# Side-chain replacements in a nanobody against a Pseudomonas PqqD family protein

Our target is a PqqD family protein from Pseudomonas.

Target sequence: MSETTYHCDGRVAISVEPREMRMSHWLYAPKVVDQQRQQVLLDLSDSLWDLIATADETPDSIELMLRKYPGDRGSVMVSVGLDSGELRIGERRVDAGQLLAALDSTLN

Starting nanobody, numbered sequentially along the chain: QVQLVETGGGLVQPGGSLRLSCTASGFTFSHSFMNWVRQAPGKGLEWLSGIAGYSGYPYYADSVKGRFTISRDNAKNTLYLQMNSLQPDDTAVYFCARLAAPGDVGSADYWGQGTQVTVSS

The two are predicted to dock like this:
């Protein structure tokens, strides 16, 4: 069953659909929607990238803490700019269509 | 205003157990990566364990894996640490923290006051 949380004063909806993985790990891969523009900013819902937490929010941005299943190492921070639609991994700008590949490249 | 308040510390004999609690307010606890960190006398900060906001998936440092169990109750805004098989070198002040970067104690943006755990015969 999907779950939705709201951020940035309700402008951003983050949807997760929990998937049970091996070892009783539940994977929470996110989809992020700007409800003001009705635009999907980020869609990792079919991936193995788990939403660990949200972090800094501003009126124009939110940070996501992501970790690839079944990882036992650190996480990756993705910044989402709401007005621009810009995605960043650290200081690296990433097009939405290349996000999954860019995230996977952080592992090795 | 953000508050993290630890309770449950105390004096325990070697081999004993304690359960720590941390009650959170002033931020959205259920979305946060919550952590336990300790500082032994004369030592630096040591990350022990963290727990994911959404899935509740726990993470442990090798030094405590198998002995400590982290958990959370989002309805009560409370983080827990069950500590078993305690030994004298577990003596420390134990802190509840929210980290802004995973596993990096230097990235903590919210800290509790700490609770003292002393393991001694």

Every structure and binding outcome here is a computer prediction rather than a measurement.

## Tyrosine in place of His31

We begin in the nanobody's CDR1, where His31 rests against the target's Thr5 and His7 and shares a backbone hydrogen bond with its Thr54. Tyrosine here is predicted to be neutral. It makes the same contacts, so either ring seems adequate. The starting sequence remains our working design.

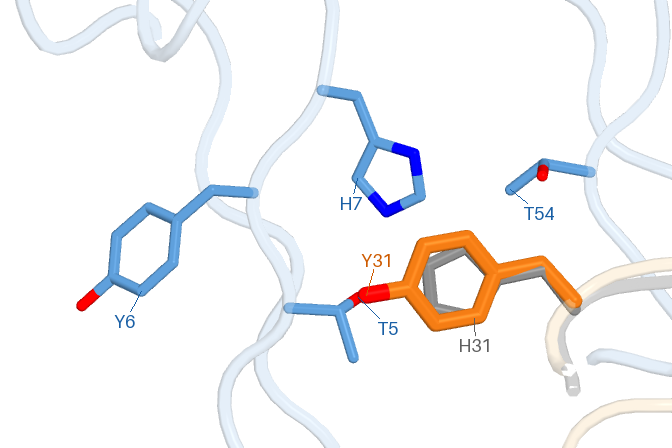
Tyrosine (orange) in place of His31 (gray), with target Thr5, His7 and Thr54 in blue. Only one of the repeated predictions is pictured each time, with dashes for its possible hydrogen bonds; the discussion ignores those that don't recur across predictions.

## Leucine in place of Phe33, isoleucine in place of Tyr54

Phe33, in CDR1, covers target Ile52 and Met65. Tyr54, in CDR2, hydrogen-bonds to target Thr5 and His7 and nestles among Tyr28, Leu51, Ala53 and Thr54. This mutant is inferior by the score and has no reliable pose. Losing either aromatic ring could be responsible.

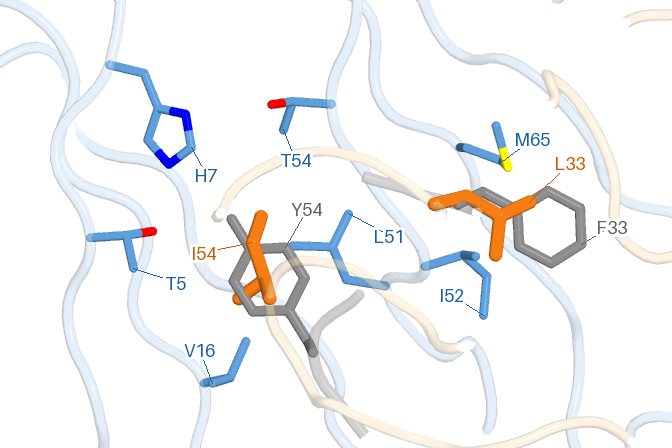
Leucine and isoleucine in place of Phe33 and Tyr54, near target Thr5, Ile52 and Met65.

## Threonine in place of Phe33

Now Phe33 changes alone, over target Ile52 and Met65. The mutant is predicted to bind more weakly, and its placement is uncertain. Small, polar threonine probably covers those hydrophobic side chains poorly.

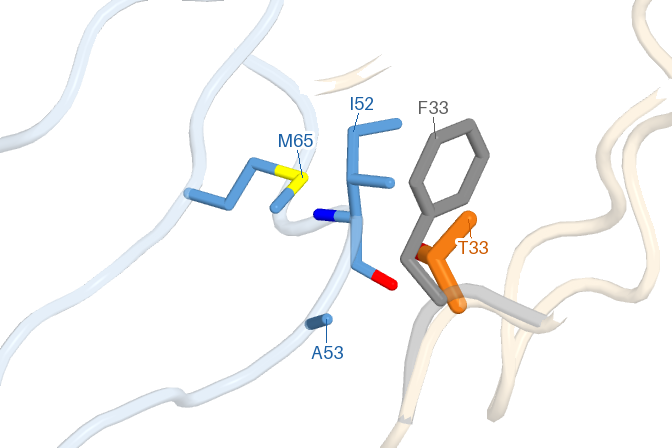
Threonine in place of Phe33, overlaid on the earlier pose beside target Ile52 and Met65.

## Glutamine in place of Tyr57

In CDR2, Tyr57 leans on target His25. Glutamine is predicted to be neutral, so we keep tyrosine. The amide touches His25 and adds a hydrogen bond to it, perhaps just making up for the missing ring.

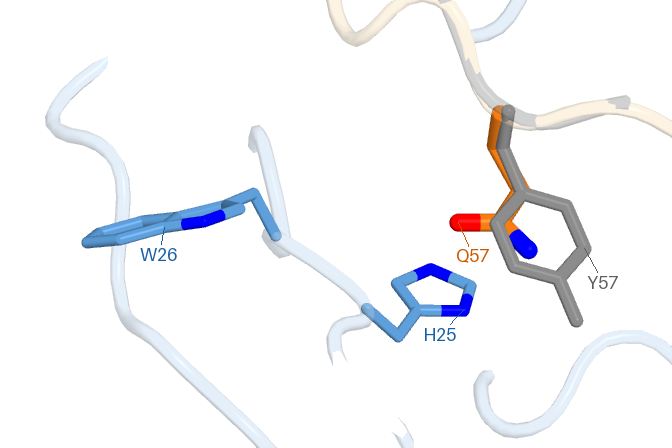
Glutamine in place of Tyr57, with target His25 and Trp26.

## Isoleucine in place of Pro102

Turning to CDR3, we find Pro102 against target Met65 and Ser75. With isoleucine, the nanobody is predicted to bind far more tightly, and this becomes the working design. Ile102 contacts target Arg67 and Ser75 and makes a backbone hydrogen bond to the latter. Proline lacks an amide hydrogen and restricts the backbone, so replacing it plausibly lets the loop form that bond.

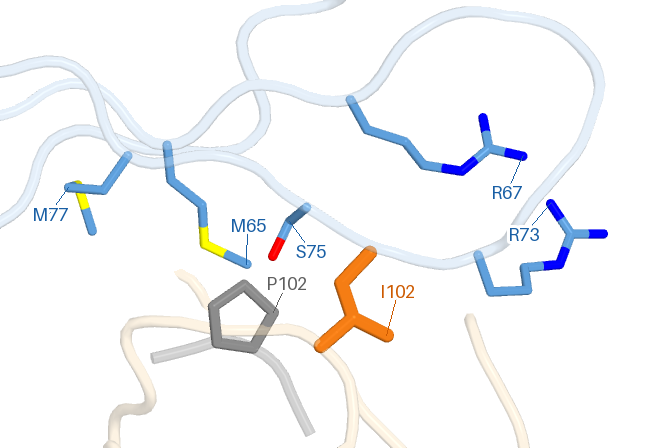
Isoleucine in place of Pro102, with target Met65, Arg67 and Ser75.

## Methionine in place of Phe33

What happens when methionine takes the ring's place over target Ile52 and Met65? The replacement is predicted to be strongly deleterious. Methionine reaches both residues, so the contacts don't explain the loss. A flat, rigid ring may fit better than a flexible chain.

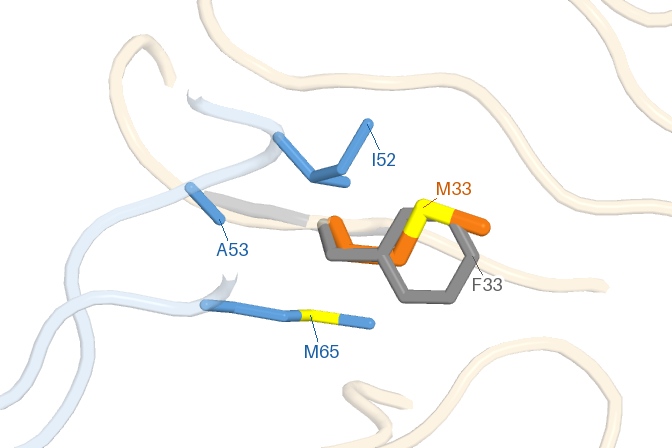
Methionine in place of Phe33, with target Ile52 and Met65.

## Methionine in place of Tyr54

Recall that Tyr54 combines broad packing with hydrogen bonds to target Thr5 and His7. This mutant is inferior by the score. Methionine touches target Thr5, Val16, Tyr28 and Leu51, but gives up those hydrogen bonds and the packing on Ala53 and Thr54, a likely cost. The nanobody's Ile102 also loses its bond to target Ser75.

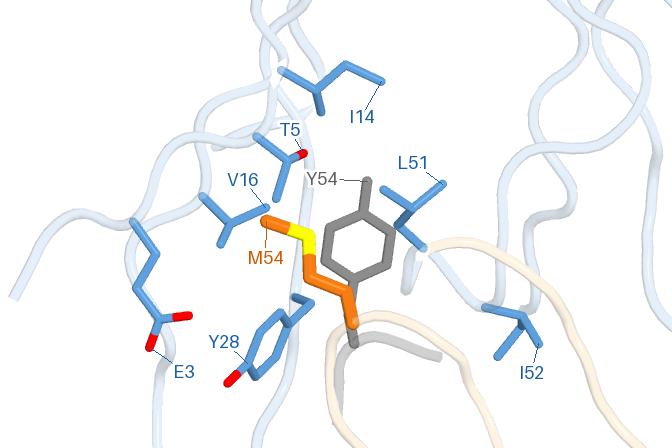
Methionine in place of Tyr54, with target Thr5, Val16, Tyr28 and Leu51.

## Phenylalanine in place of Tyr54, valine in place of Ala101, proline in place of Ile102

Tyr54 bonds to target Thr5 and His7. In CDR3, Ala101 grazes target Met65 and Ser75, while Ile102 holds Arg67 and Ser75. We get weaker predicted binding. Phe54 packs broadly without the hydrogen bonds, Val101 finds no lasting partner, and Pro102 touches target Met65, Ser75 and Met77 without the backbone bond. The earlier result at 102 makes proline a suspect, though the others may contribute.

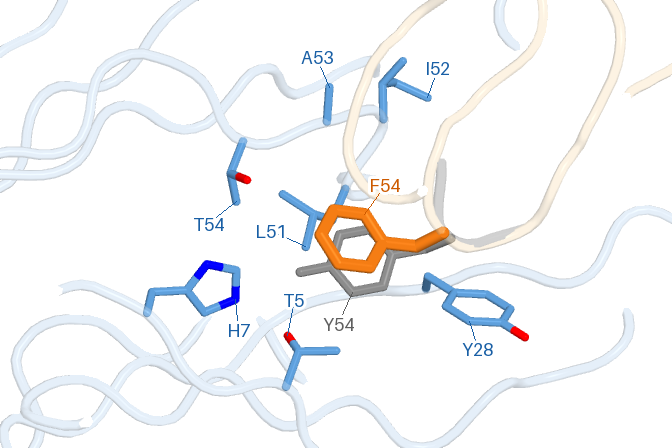
Phenylalanine in place of Tyr54, with target Thr5, His7 and Tyr28.

## Lysine in place of Gly53, tyrosine in place of Ser55

In CDR2, Gly53 bonds backbone to backbone with target Ile52, and Ser55 touches target Tyr28. The pair is predicted to be strongly deleterious, and no convincing pose emerges. So close to the target's strand, there may be too little room for one or both larger side chains.

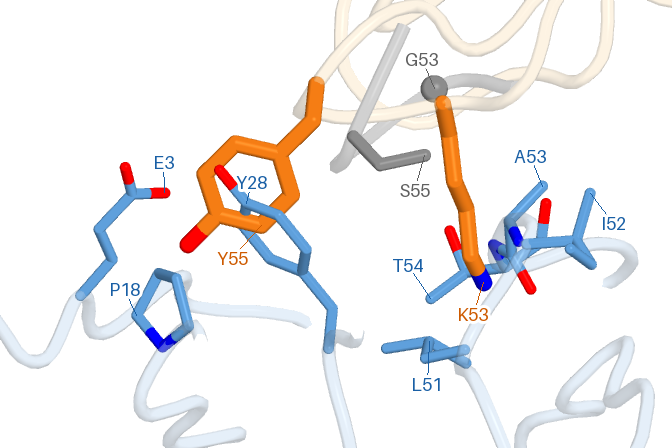
Lysine and tyrosine in place of Gly53 and Ser55, overlaid on the earlier pose near target Tyr28 and Ile52.

## Alanine in place of Gly53, leucine in place of Ala100

Gly53, the backbone partner of target Ile52, now changes alongside CDR3's Ala100, which only brushes target Met65, Ser75 and Met77. The mutant is superior by the score, and we carry both replacements forward. The new alanine keeps the backbone bond and touches the target's own Ala53, while Leu100 settles against target Met77. Either added hydrophobic contact could explain the gain.

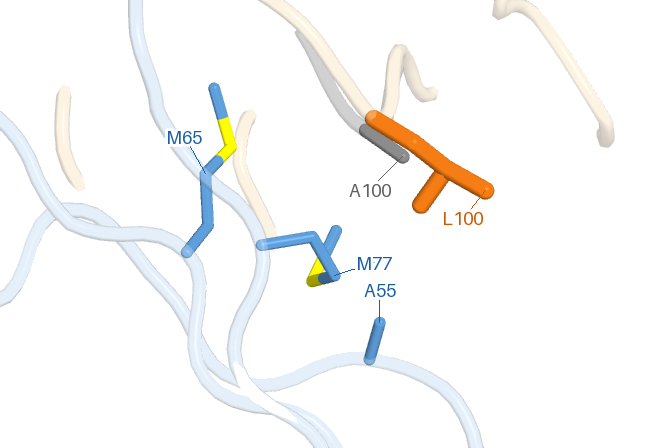
Leucine in place of Ala100, with target Ala55, Met65 and Met77.

## Glycine in place of Ser32, lysine in place of Ala52

Ser32, in CDR1, skims target Ala53 and Thr54, and Ala52, in CDR2, sits against target Ile52. This mutant is predicted to bind far more weakly and cannot be placed reliably. Lysine may crowd the interface, or glycine may loosen CDR1.

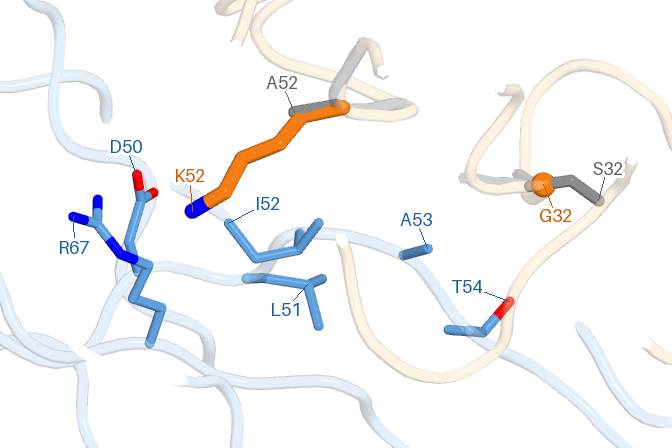
Glycine and lysine in place of Ser32 and Ala52, overlaid on the earlier pose near target Ile52, Ala53 and Thr54.

## Serine in place of Tyr54

In our working design, Tyr54 bonds to target Thr5 and lies against Tyr28, Leu51 and Ala53. The serine mutant is far inferior by the score. Serine scarcely reaches the target, the nanobody shifts, and its Arg98 loses a salt bridge to target Asp56. A hydroxyl without the ring apparently cannot anchor this loop.

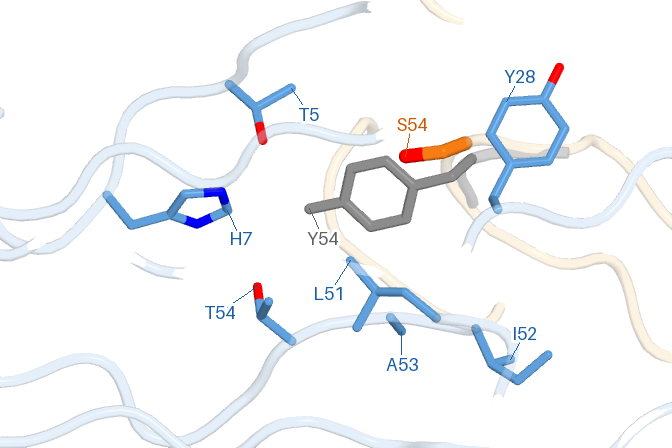
Serine in place of Tyr54, with target Thr5, Tyr28 and Leu51.

## Tyrosine in place of Phe33, valine in place of Ile102, glutamate in place of Asp109

Phe33 covers target Ile52 and Met65, Ile102 meets target Arg67 and Ser75, and CDR3's Asp109 lies near the target's similarly charged Asp56. Together the replacements are predicted to be beneficial, and all three enter the working design.

Tyr33 preserves the ring's contacts, Val102 adds target Met65 while keeping the backbone bond, and Glu109 makes no steady contact. Elsewhere, the nanobody's His31 and Tyr54 gain hydrogen bonds to target Glu57 and Thr54, respectively, though its Arg98 loses the salt bridge. Better packing or reduced repulsion could be responsible, but we cannot credit any one replacement.

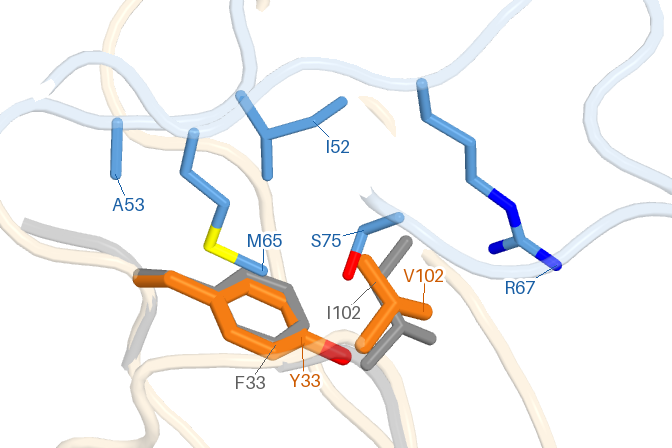
Tyrosine and valine in place of Phe33 and Ile102, with target Ile52, Met65, Arg67 and Ser75.

## Arginine in place of Ala52 and Glu109, phenylalanine in place of Tyr57

Ala52 touches target Ile52, Tyr57 touches target His25, and Glu109 has no regular partner. The combination is predicted to be deleterious. Yet Arg52 forms a salt bridge with target Asp50, Arg109 pairs with target Asp56 and Glu63, and Phe57 keeps its contact. Burying bulky charges may cost more than the bridges return, and the recently gained bonds to target Glu57 and Thr54 disappear.

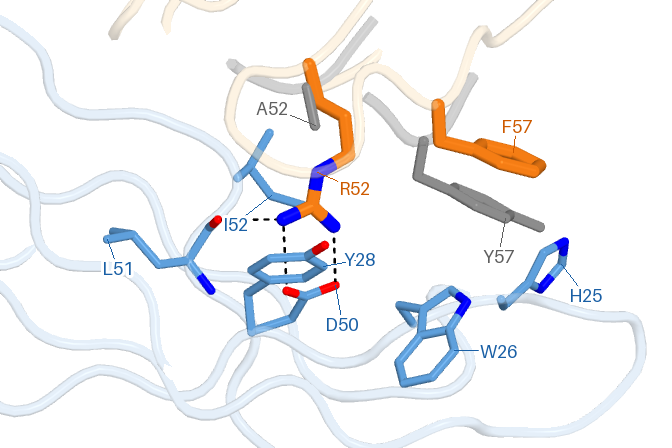
Arginine and phenylalanine in place of Ala52 and Tyr57, with target His25, Asp50 and Ile52.

## Isoleucine in place of Tyr33

Tyr33 lies across target Ile52 and Met65. With isoleucine, predicted binding is far weaker, and there is no dependable pose. As with methionine, hydrophobicity alone seems a poor substitute for an aromatic ring.

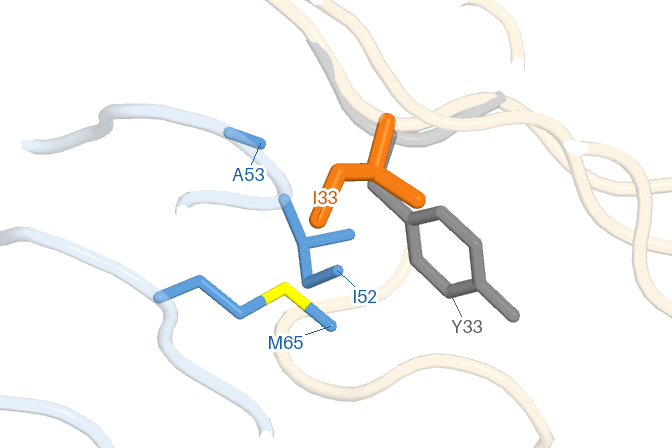
Isoleucine in place of Tyr33, overlaid on the earlier pose beside target Ile52 and Met65.

## Glycine in place of Ala53 and Ala101, isoleucine in place of Val102

The nanobody's Ala53 meets target Ile52 and Ala53. Its Ala101 grazes target Met65 and Ser75, and its Val102 contacts both, along with target Arg67. This mutant is far inferior by the score. The backbone bonds at 53 and 102 survive, but their packing on target Ala53 and Met65 goes, as do bonds from the nanobody's His31 to target His7 and Glu57. Gly101 still only grazes the surface. Lost packing and floppier loops may both matter.

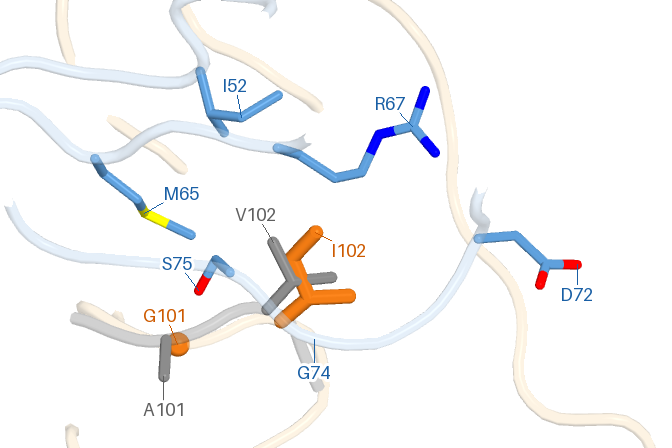
Glycine and isoleucine in place of Ala101 and Val102, with target Met65, Arg67 and Ser75.

## What this target wants

The best design overall carries Tyr33, Ala53, Leu100, Val102 and Glu109. It is predicted to bind far more tightly than the start, with a confidently modelled interface.

Final sequence: QVQLVETGGGLVQPGGSLRLSCTASGFTFSHSYMNWVRQAPGKGLEWLSGIAAYSGYPYYADSVKGRFTISRDNAKNTLYLQMNSLQPDDTAVYFCARLLAVGDVGSAEYWGQGTQVTVSS

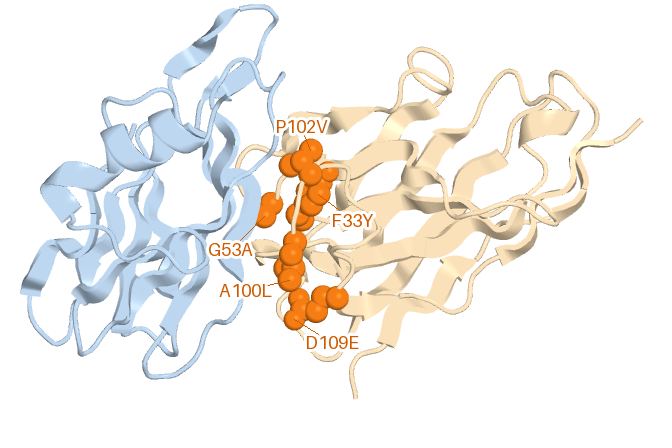
The final complex, with the target pale blue, the nanobody pale orange and side chains that differ from the start as orange spheres.

The predictions favor two aromatic anchors on the nanobody: phenylalanine or tyrosine at 33, over target Ile52 and Met65, and tyrosine at 54, among target Thr5, His7, Tyr28 and Leu51. Backbone hydrogen bonds tie nanobody positions 31, 53 and 102 to target Thr54, Ile52 and Ser75, with valine or isoleucine preferred at 102.

They also favor keeping alanine at nanobody position 52, and pairing alanine at 53 with leucine at 100, which reaches target Met77. Positions 31 and 57 each tolerate the one replacement tested alone.

They argue against proline at 102 and nonaromatic residues at 33 or 54. Long, positively charged side chains at 52 or 53 also look unfavorable, even when a salt bridge forms, although we see them only in combination with other replacements.